# Designing a minibinder for a bacterial DinB-like protein

How can a small helical protein fit a surface that mixes clustered histidines, charged side chains and oily patches? Each calls for different chemistry, and burying a charge without a partner is costly. That is the problem posed by this bacterial DinB-like domain-containing protein. All structures and outcomes here come from computation, and none from measurement.

Target sequence: MGEHVLSDRELLFRFLSGAKQLQGIVENLPEAELDLSREPDTWSIRQIVHHLADDGDVWSMCIKKAIAIPGAIVRFEGFPGNRPWAAALEFDKRPIGTALELITAHRRYLGELLEHFSSAWGRIVRLANSAGEVVQEMSVREMVEMLADHMWGHIAKIEAILHGMHNGPGPFGLPWLILFVLGC

Starting binder, 91 residues: MSRRDRAIRRIIRRALRRIIRNIDEVEASEDFLKEIIELVKFVISITRDEEDKRLIRRSLKRVKRFEPDSDHGILQFQIVRLLKLLERRLR

The two are predicted to dock like this:
Amino acid sequence: MGEHVLSDRELLFRFLSGAKQLQGIVENLPEAELDLSREPDTWSIRQIVHHLADDGDVWSMCIKKAIAIPGAIVRFEGFPGNRPWAAALEFDKRPIGTALELITAHRRYLGELLEHFSSAWGRIVRLANSAGEVVQEMSVREMVEMLADHMWGHIAKIEAILHGMHNGPGPFGLPWLILFVLGC
Amino acid sequence: MSRRDRAIRRIIRRALRRIIRNIDEVEASEDFLKEIIELVKFVISITRDEEDKRLIRRSLKRVKRFEPDSDHGILQFQIVRLLKLLERRLR
């Protein structure tokens, strides 16, 4: 069982460097390129940037809660999911400048906070379902890792869009049935 | 491990990566959750390590404690965590 665990410093670097990379890729893109998507009915770069801003906003508050109120219960009541959220706030129509500033500011602010509270990486929040049951705990470290991975994952999608790379069949272009038949 | 077994695992890991890459824009409907559950059951059936099986089953049980209608956003996040666990344990 060889698990590679990044040090807190390495993880923070990955978290911060992702935001810098995103900024470098998208901040000077022409409007027409912001509206490119990999395939019909998939998100454009514009939509991805707004998604990253709002997703980061939600999880930044969770991280602050874990630091300030260890063990705090967190719920996401009323959040309709990523796709309806993106539609309701018209991610496909708005300029990205302020969203990018928000992403950058959130990451820098959290970085400063984590350097100040260097012993807080193990502090947790408790995630509850709509019935009020605590289902899972997440540490500051786990949330920072999730946000870093999420950012780099979307950076890879943005680069694929800009380079004109086709997805083969989409993520669901491989019939699920074929997968199950192979193992049976 | 046979050549066939390795090939099956590679196919599944590729499918997992494709789902994870695009999951944020997918509506996490009841039908989508059912498909995810079937994929997880299949991965369990080909997993040899008993501790890996237990970890995957526990994660699946956790996902099932969220309701598609009222927990939609957090359910999506929980599905991503489960799929990443599958990807890490399929070697």

Edited residues belong to the binder, and the partners they touch belong to the target.

## Trial 1: R14L + R18L + F42S

Q: Arg18 in helix 1 grazes the target's Gly168 and Pro169, while Arg14 and Phe42 have no steady partner. Is R14L + R18L + F42S predicted to be enhancing, neutral or detrimental?

A: Neutral, so the starting design remains the running best. Leu18 packs against Leu174, Ser42 brushes Leu182, and Leu14 touches nothing steadily. Binder Arg21 loses a hydrogen bond to Lys157, so gains and losses may cancel.

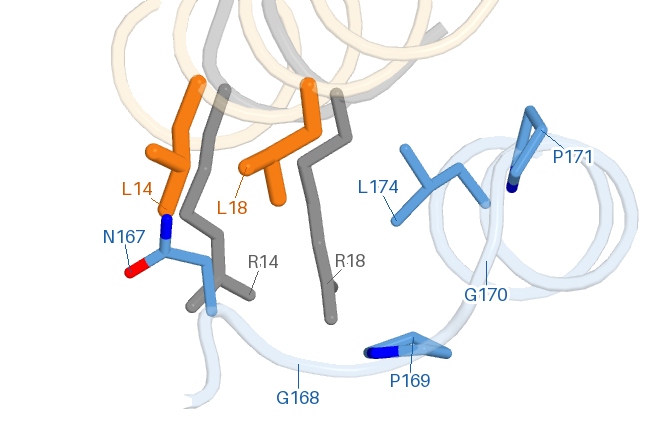
R18L and R14L near target Asn167 to Pro171 and Leu174, with old side chains gray, new ones orange and target residues blue. Only one of the repeated predictions is pictured each time, with dashes for its possible hydrogen bonds; the discussion ignores those that don't recur across predictions.

## Trial 2: I19M + E25D + E27M + F32M

Q: Glu25 in helix 1 hydrogen-bonds to Trp43's backbone and forms a salt bridge with Lys157. Glu27 skims Arg83; Ile19 and Phe32 lack steady contacts. Which way do these edits push predicted binding?

A: Sharply downward, with no reliable binding position found. The shorter Asp25 may fall short of its partners, but the four edits cannot be separated.

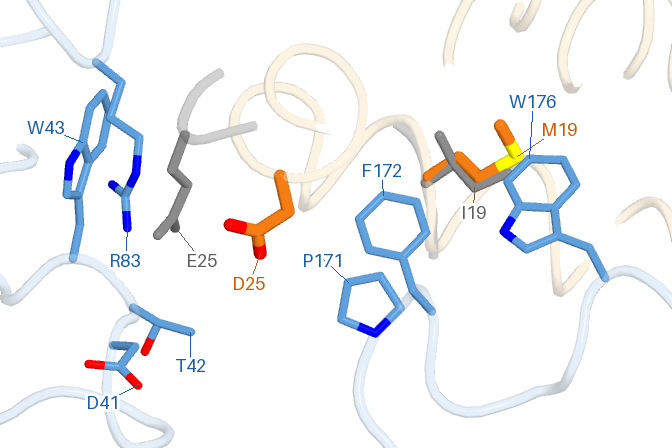
E25D and I19M, overlaid on the earlier pose, near target Thr42, Trp43, Arg83 and Pro171.

## Trial 3: R18I + D24G + E38W

Q: Asp24 in helix 1 lies against Trp43 and hydrogen-bonds to His51, Asn82, His150 and His154. Arg18 makes only glancing contact, and Glu38 nothing steady. Is this variant predicted to outperform the running best?

A: No, it falls far behind, and its placement is uncertain. Glycine leaves the histidines without their carboxylate partner, the likeliest cause.

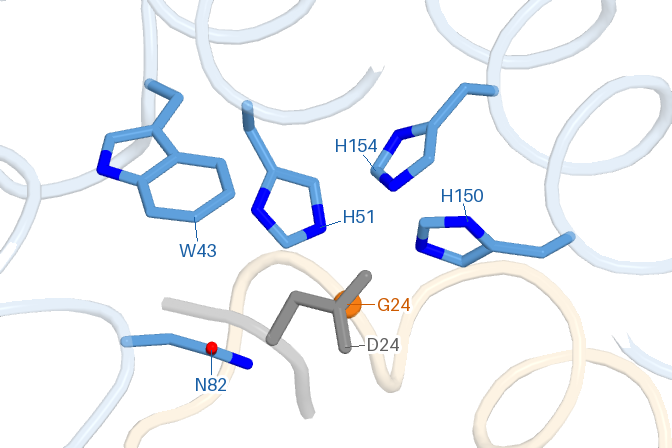
D24G beside target Trp43, His51, Asn82, His150 and His154.

## Trial 4: N22D

Q: Asn22 in helix 1 only brushes Lys157 and Pro171. How would you classify N22D's effect on predicted affinity?

A: Enhancing, and it is carried forward. Asp22 forms a salt bridge with target Arg38 and rests on Pro171. Adding negative charge at nearly constant size probably suits this basic patch.

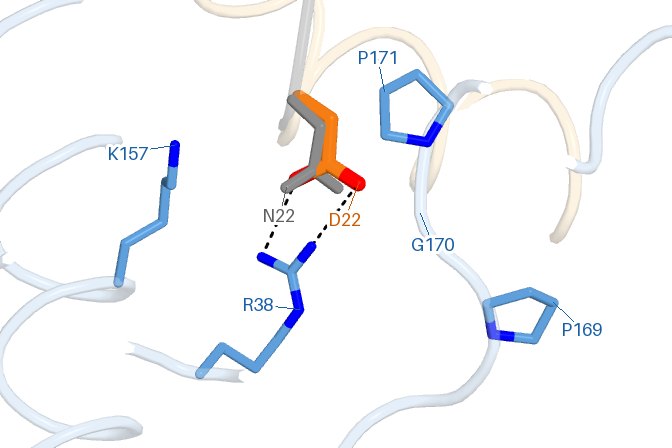
N22D near target Arg38, Lys157 and Pro171.

## Trial 5: I11K + R18L + E27P

Q: Ile11 has no steady partner, Arg18 now hydrogen-bonds to Asn167's backbone, and the loop residue Glu27 grazes Arg83. In which direction does modelled binding move?

A: Upward, and all three edits stay. Lys11 meets Phe180, Leu18 meets Leu177, and Pro27 lies against Arg83 and Phe172. Added nonpolar contact plausibly helps, though R18L brought no net gain with different companions in trial 1.

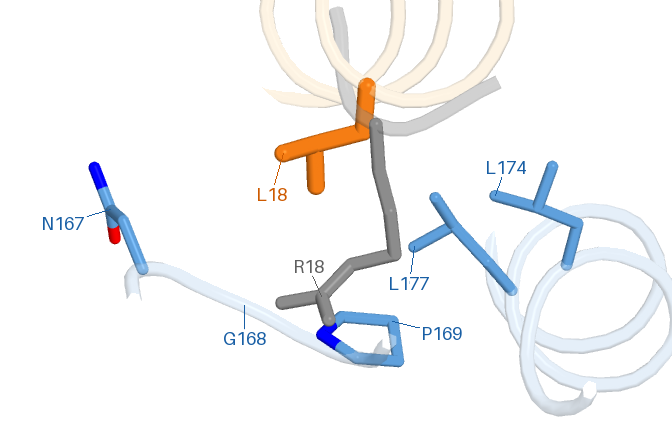
R18L near target Asn167, Leu174 and Leu177.

## Trial 6: R21L + E35L + R65K + Q76A

Q: Arg21 hydrogen-bonds to the backbones of Asn167 and Pro169 but sits near target Arg38. Glu35 in helix 2 touches Pro175 and Ile178, Arg65 in helix 3 pairs with Glu133, and Gln76 hydrogen-bonds to Asn82. Should this variant beat the running best in prediction?

A: Yes, and it becomes the running best. Leu21 packs against Gly153 and Lys157, Leu35 adds Leu179, Lys65 keeps the salt bridge, and Ala76 loses contact. Relieving charge repulsion and removing an acid from an oily surface may both contribute.

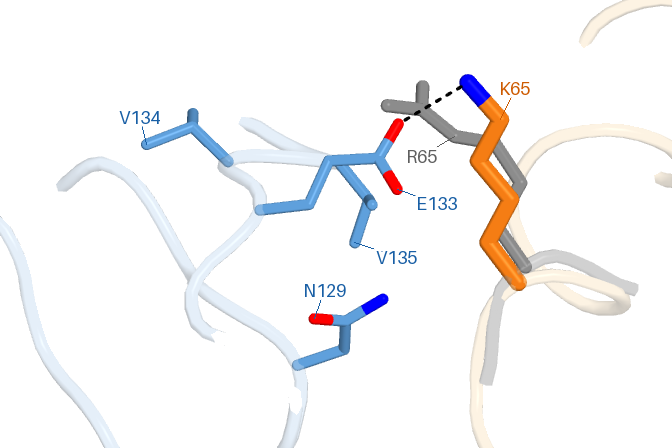
R65K beside target Asn129, Glu133 and Val135.

## Trial 7: L18R + D24I + F77M

Q: Leu18 touches Asn167, Gly168 and Leu177, Asp24 holds the histidines, and Phe77 in helix 4 lies against Trp59, Met138 and Met146. Is the predicted effect enhancing, neutral or detrimental?

A: Strongly detrimental. Arg18 regains a bond to Asn167, and Met77 touches Met146 and His150. Ile24 still packs into the site but cannot hydrogen-bond to the histidines, which probably matters most.

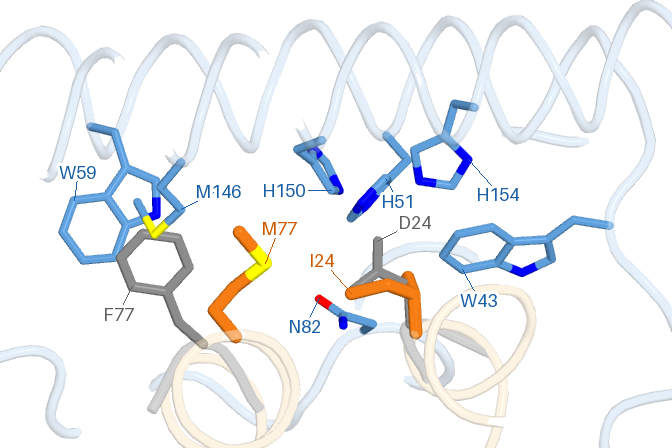
D24I and F77M among target His51, Trp59, Met146, His150 and His154.

## Trial 8: E38A + F77A + Q78E + R81I

Q: Glu38 touches Leu182, Phe77 covers its nonpolar patch, and Gln78 and Arg81 hydrogen-bond to Gln136. Arg81 also pairs with Glu142. Where do these edits take predicted binding?

A: Nowhere much, and they are dropped. Ala38 barely reaches Leu182, Ala77 keeps only Trp59, Glu78 still bonds to Gln136, and Ile81 keeps only Met138. The contacts do not explain why such losses cost so little.

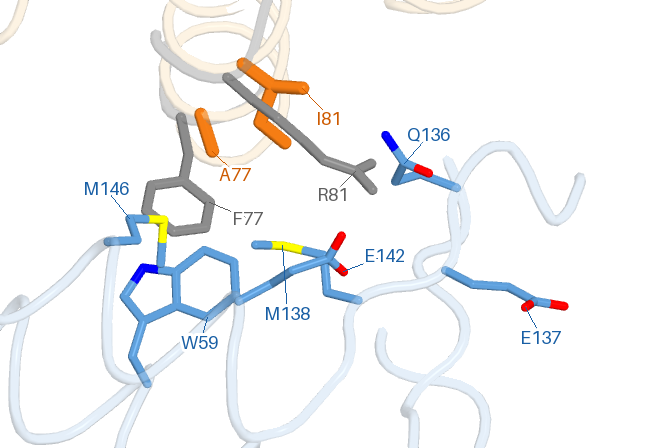
R81I and F77A near target Trp59, Gln136, Met138, Glu142 and Met146.

## Trial 9: V26E + E67R + V80S

Q: The loop residue Val26 rests on Pro171 and Leu174, Glu67 skims Ser130, and Val80 touches Met146. Is the variant expected to bind better than the running best?

A: No, it underperforms. Glu26 keeps only Leu174, Arg67 remains peripheral, and Ser80 loses Met146. Polar replacements for the valines likely suit these nonpolar partners poorly.

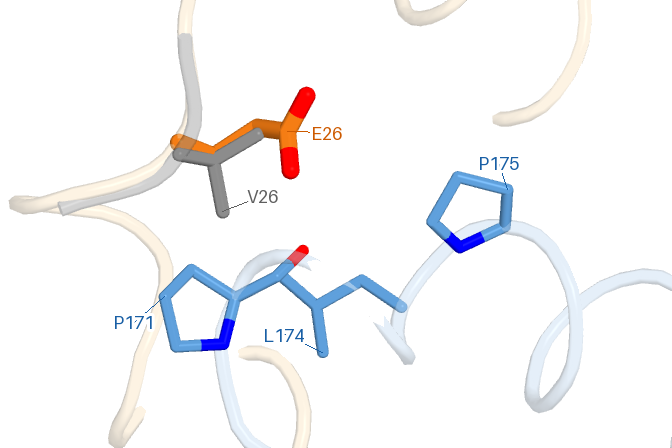
V26E beside target Pro171, Leu174 and Pro175.

## Trial 10: P27E

Q: Pro27 lies against Arg83. How would you classify the predicted effect of restoring glutamate?

A: Neutral, so proline stays. Glu27 gains a salt bridge with Arg83, while binder Lys84 loses its packing against Asp149. Proline therefore seems dispensable to the gain in trial 5.

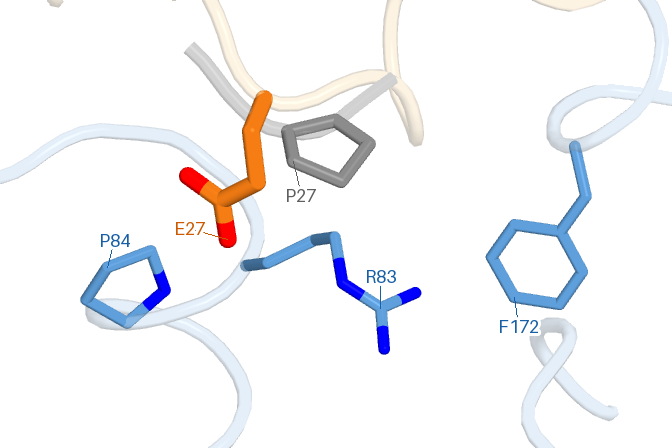
P27E near target Arg83, Pro84 and Phe172.

## Trial 11: L35M + F42M + K65Y + I74V

Q: Leu35 covers Pro175, Ile178 and Leu179, and Phe42 touches Leu182. Lys65 pairs with Glu133, and Ile74 contacts Trp59, Phe76 and Leu127. Which way does computed binding shift?

A: Downward. The methionines preserve their predecessors' contacts, but Tyr65 loses the salt bridge and Val74 keeps only Phe76. Either loss could be responsible.

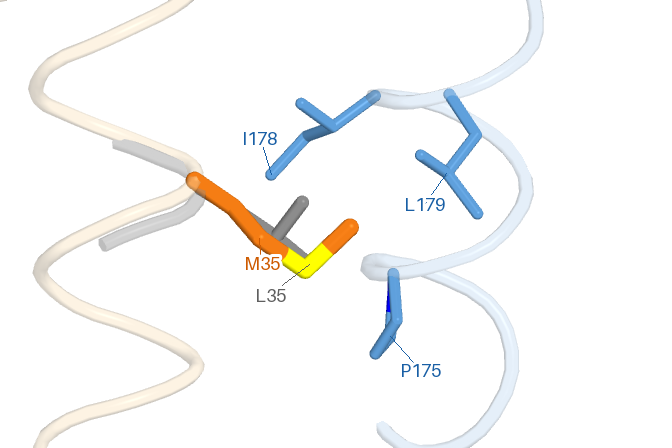
L35M against target Pro175, Ile178 and Leu179.

## Trial 12: K11R + R14Q + D22E + R81E

Q: Lys11 spans Phe180, Val181 and Cys184, and Arg14 grazes Asn167. Asp22 now pairs with Lys157, and Arg81 with Glu142. Does this variant outperform the running best in the model?

A: No, it does worse. Arg11 keeps only Phe180, Gln14 has no steady partner, and Glu22 retains aspartate's contacts. Glu81 nearly leaves the interface, perhaps repelled by Glu142; losing the salt bridge alone is a weak explanation, since trial 8 tolerated that.

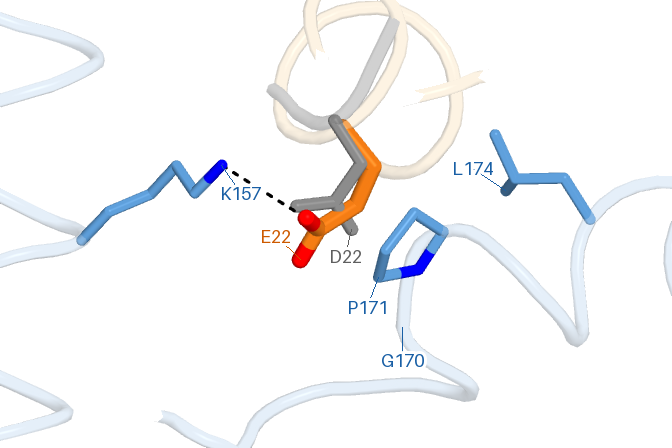
D22E beside target Lys157, Gly170, Pro171 and Leu174.

## Trial 13: K11F + L18V + D22Y

Q: In helix 1, Lys11 lies along Phe180, Val181 and Cys184, Leu18 reaches Asn167, Gly168 and Leu177, and Asp22 pairs with Lys157. Is the predicted effect enhancing, neutral or detrimental?

A: Strongly detrimental. Phe11 keeps the same partners, and Val18 touches Pro169 and Leu177. Tyr22 hydrogen-bonds to target Arg38 but cannot form a salt bridge, so lost charge and added bulk are plausible causes.

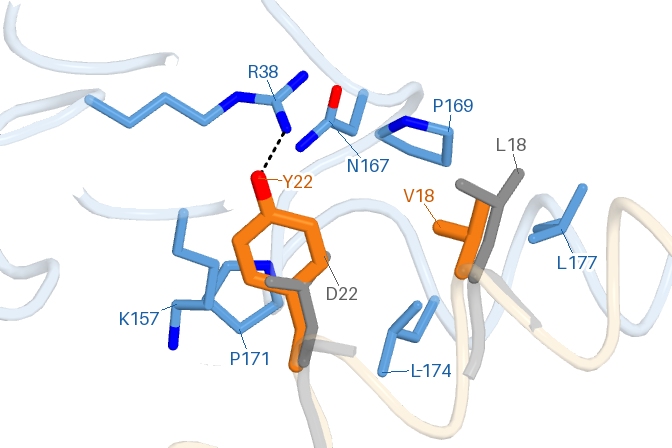
D22Y and L18V near target Arg38, Lys157, Pro169 and Leu177.

## Trial 14: I19V

Q: Ile19 in helix 1 now packs against Leu174 and Ile178. In which direction does I19V push predicted binding?

A: Downward. Val19 keeps both partners, but binder Leu18, Val26 and Glu38 each lose a contact. Removing one carbon may loosen the surrounding fit.

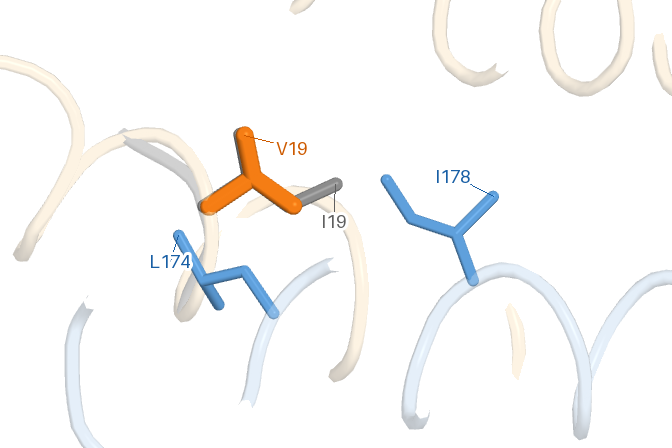
I19V against target Leu174 and Ile178.

## Trial 15: A15W + D24Y + E67H

Q: Ala15 touches Leu177, Asp24 bonds to the three histidines, and Glu67 brushes Ser130. Is this variant predicted to surpass the running best?

A: No, it does far worse. Trp15 extends to Phe180, Val181 and Cys184, and His67 has no steady partner. Tyr24 loses every histidine hydrogen bond, which the added packing apparently cannot offset.

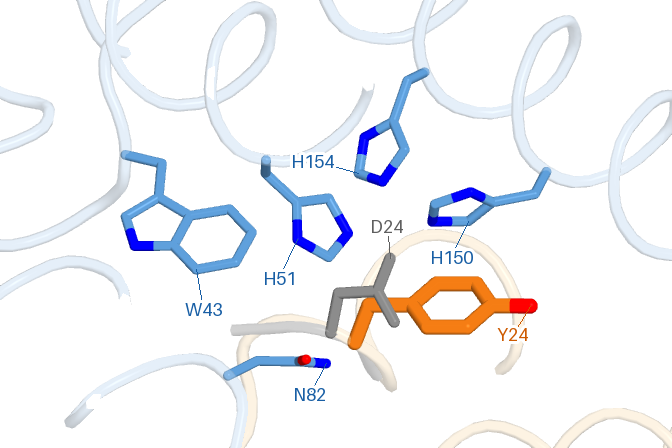
D24Y among target Trp43, His51, Asn82, His150 and His154.

## The overall best

The design from trial 6 carries I11K + R18L + R21L + N22D + E27P + E35L + R65K + Q76A. It is predicted to bind far better than the start, with a confidently modelled interface.

Final sequence: MSRRDRAIRRKIRRALRLIILDIDEVPASEDFLKLIIELVKFVISITRDEEDKRLIRRSLKRVKKFEPDSDHGILAFQIVRLLKLLERRLR

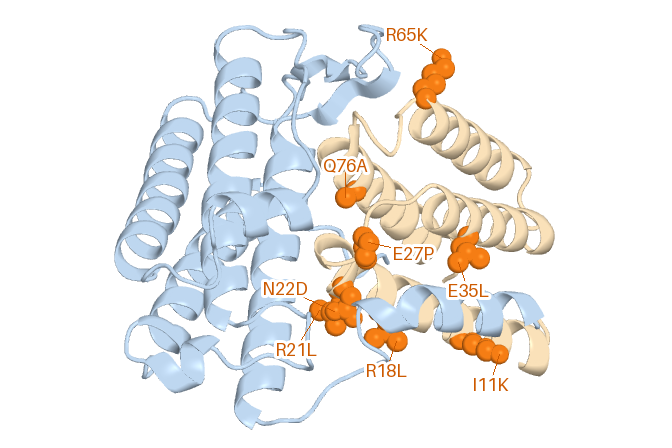
The final complex, with the target pale blue, the binder pale orange and changed side chains as orange spheres.

## What this target wants

The predictions favor aspartate at binder position 24, facing target His51, His150 and His154. Every variant replacing it fared far worse, although each carried other edits. They also favor a small acid at 22, near target Arg38 and Lys157, and retaining Glu25.

Along the target's oily stretch from Leu174 to Leu182, the favored binders offer Leu18, Ile19, Val26 and Leu35. Isoleucine at 19 has the most direct support, as the rest were tested only in groups. The same caution applies to Leu21, Lys65 and Ile74. Position 27 accepts proline or glutamate, and Phe77 and Arg81 appear less essential than their contacts suggest.

The predictions argue against losing the acids at 22 and 24, shortening Ile19, putting polar groups on nonpolar patches, and placing like charges together.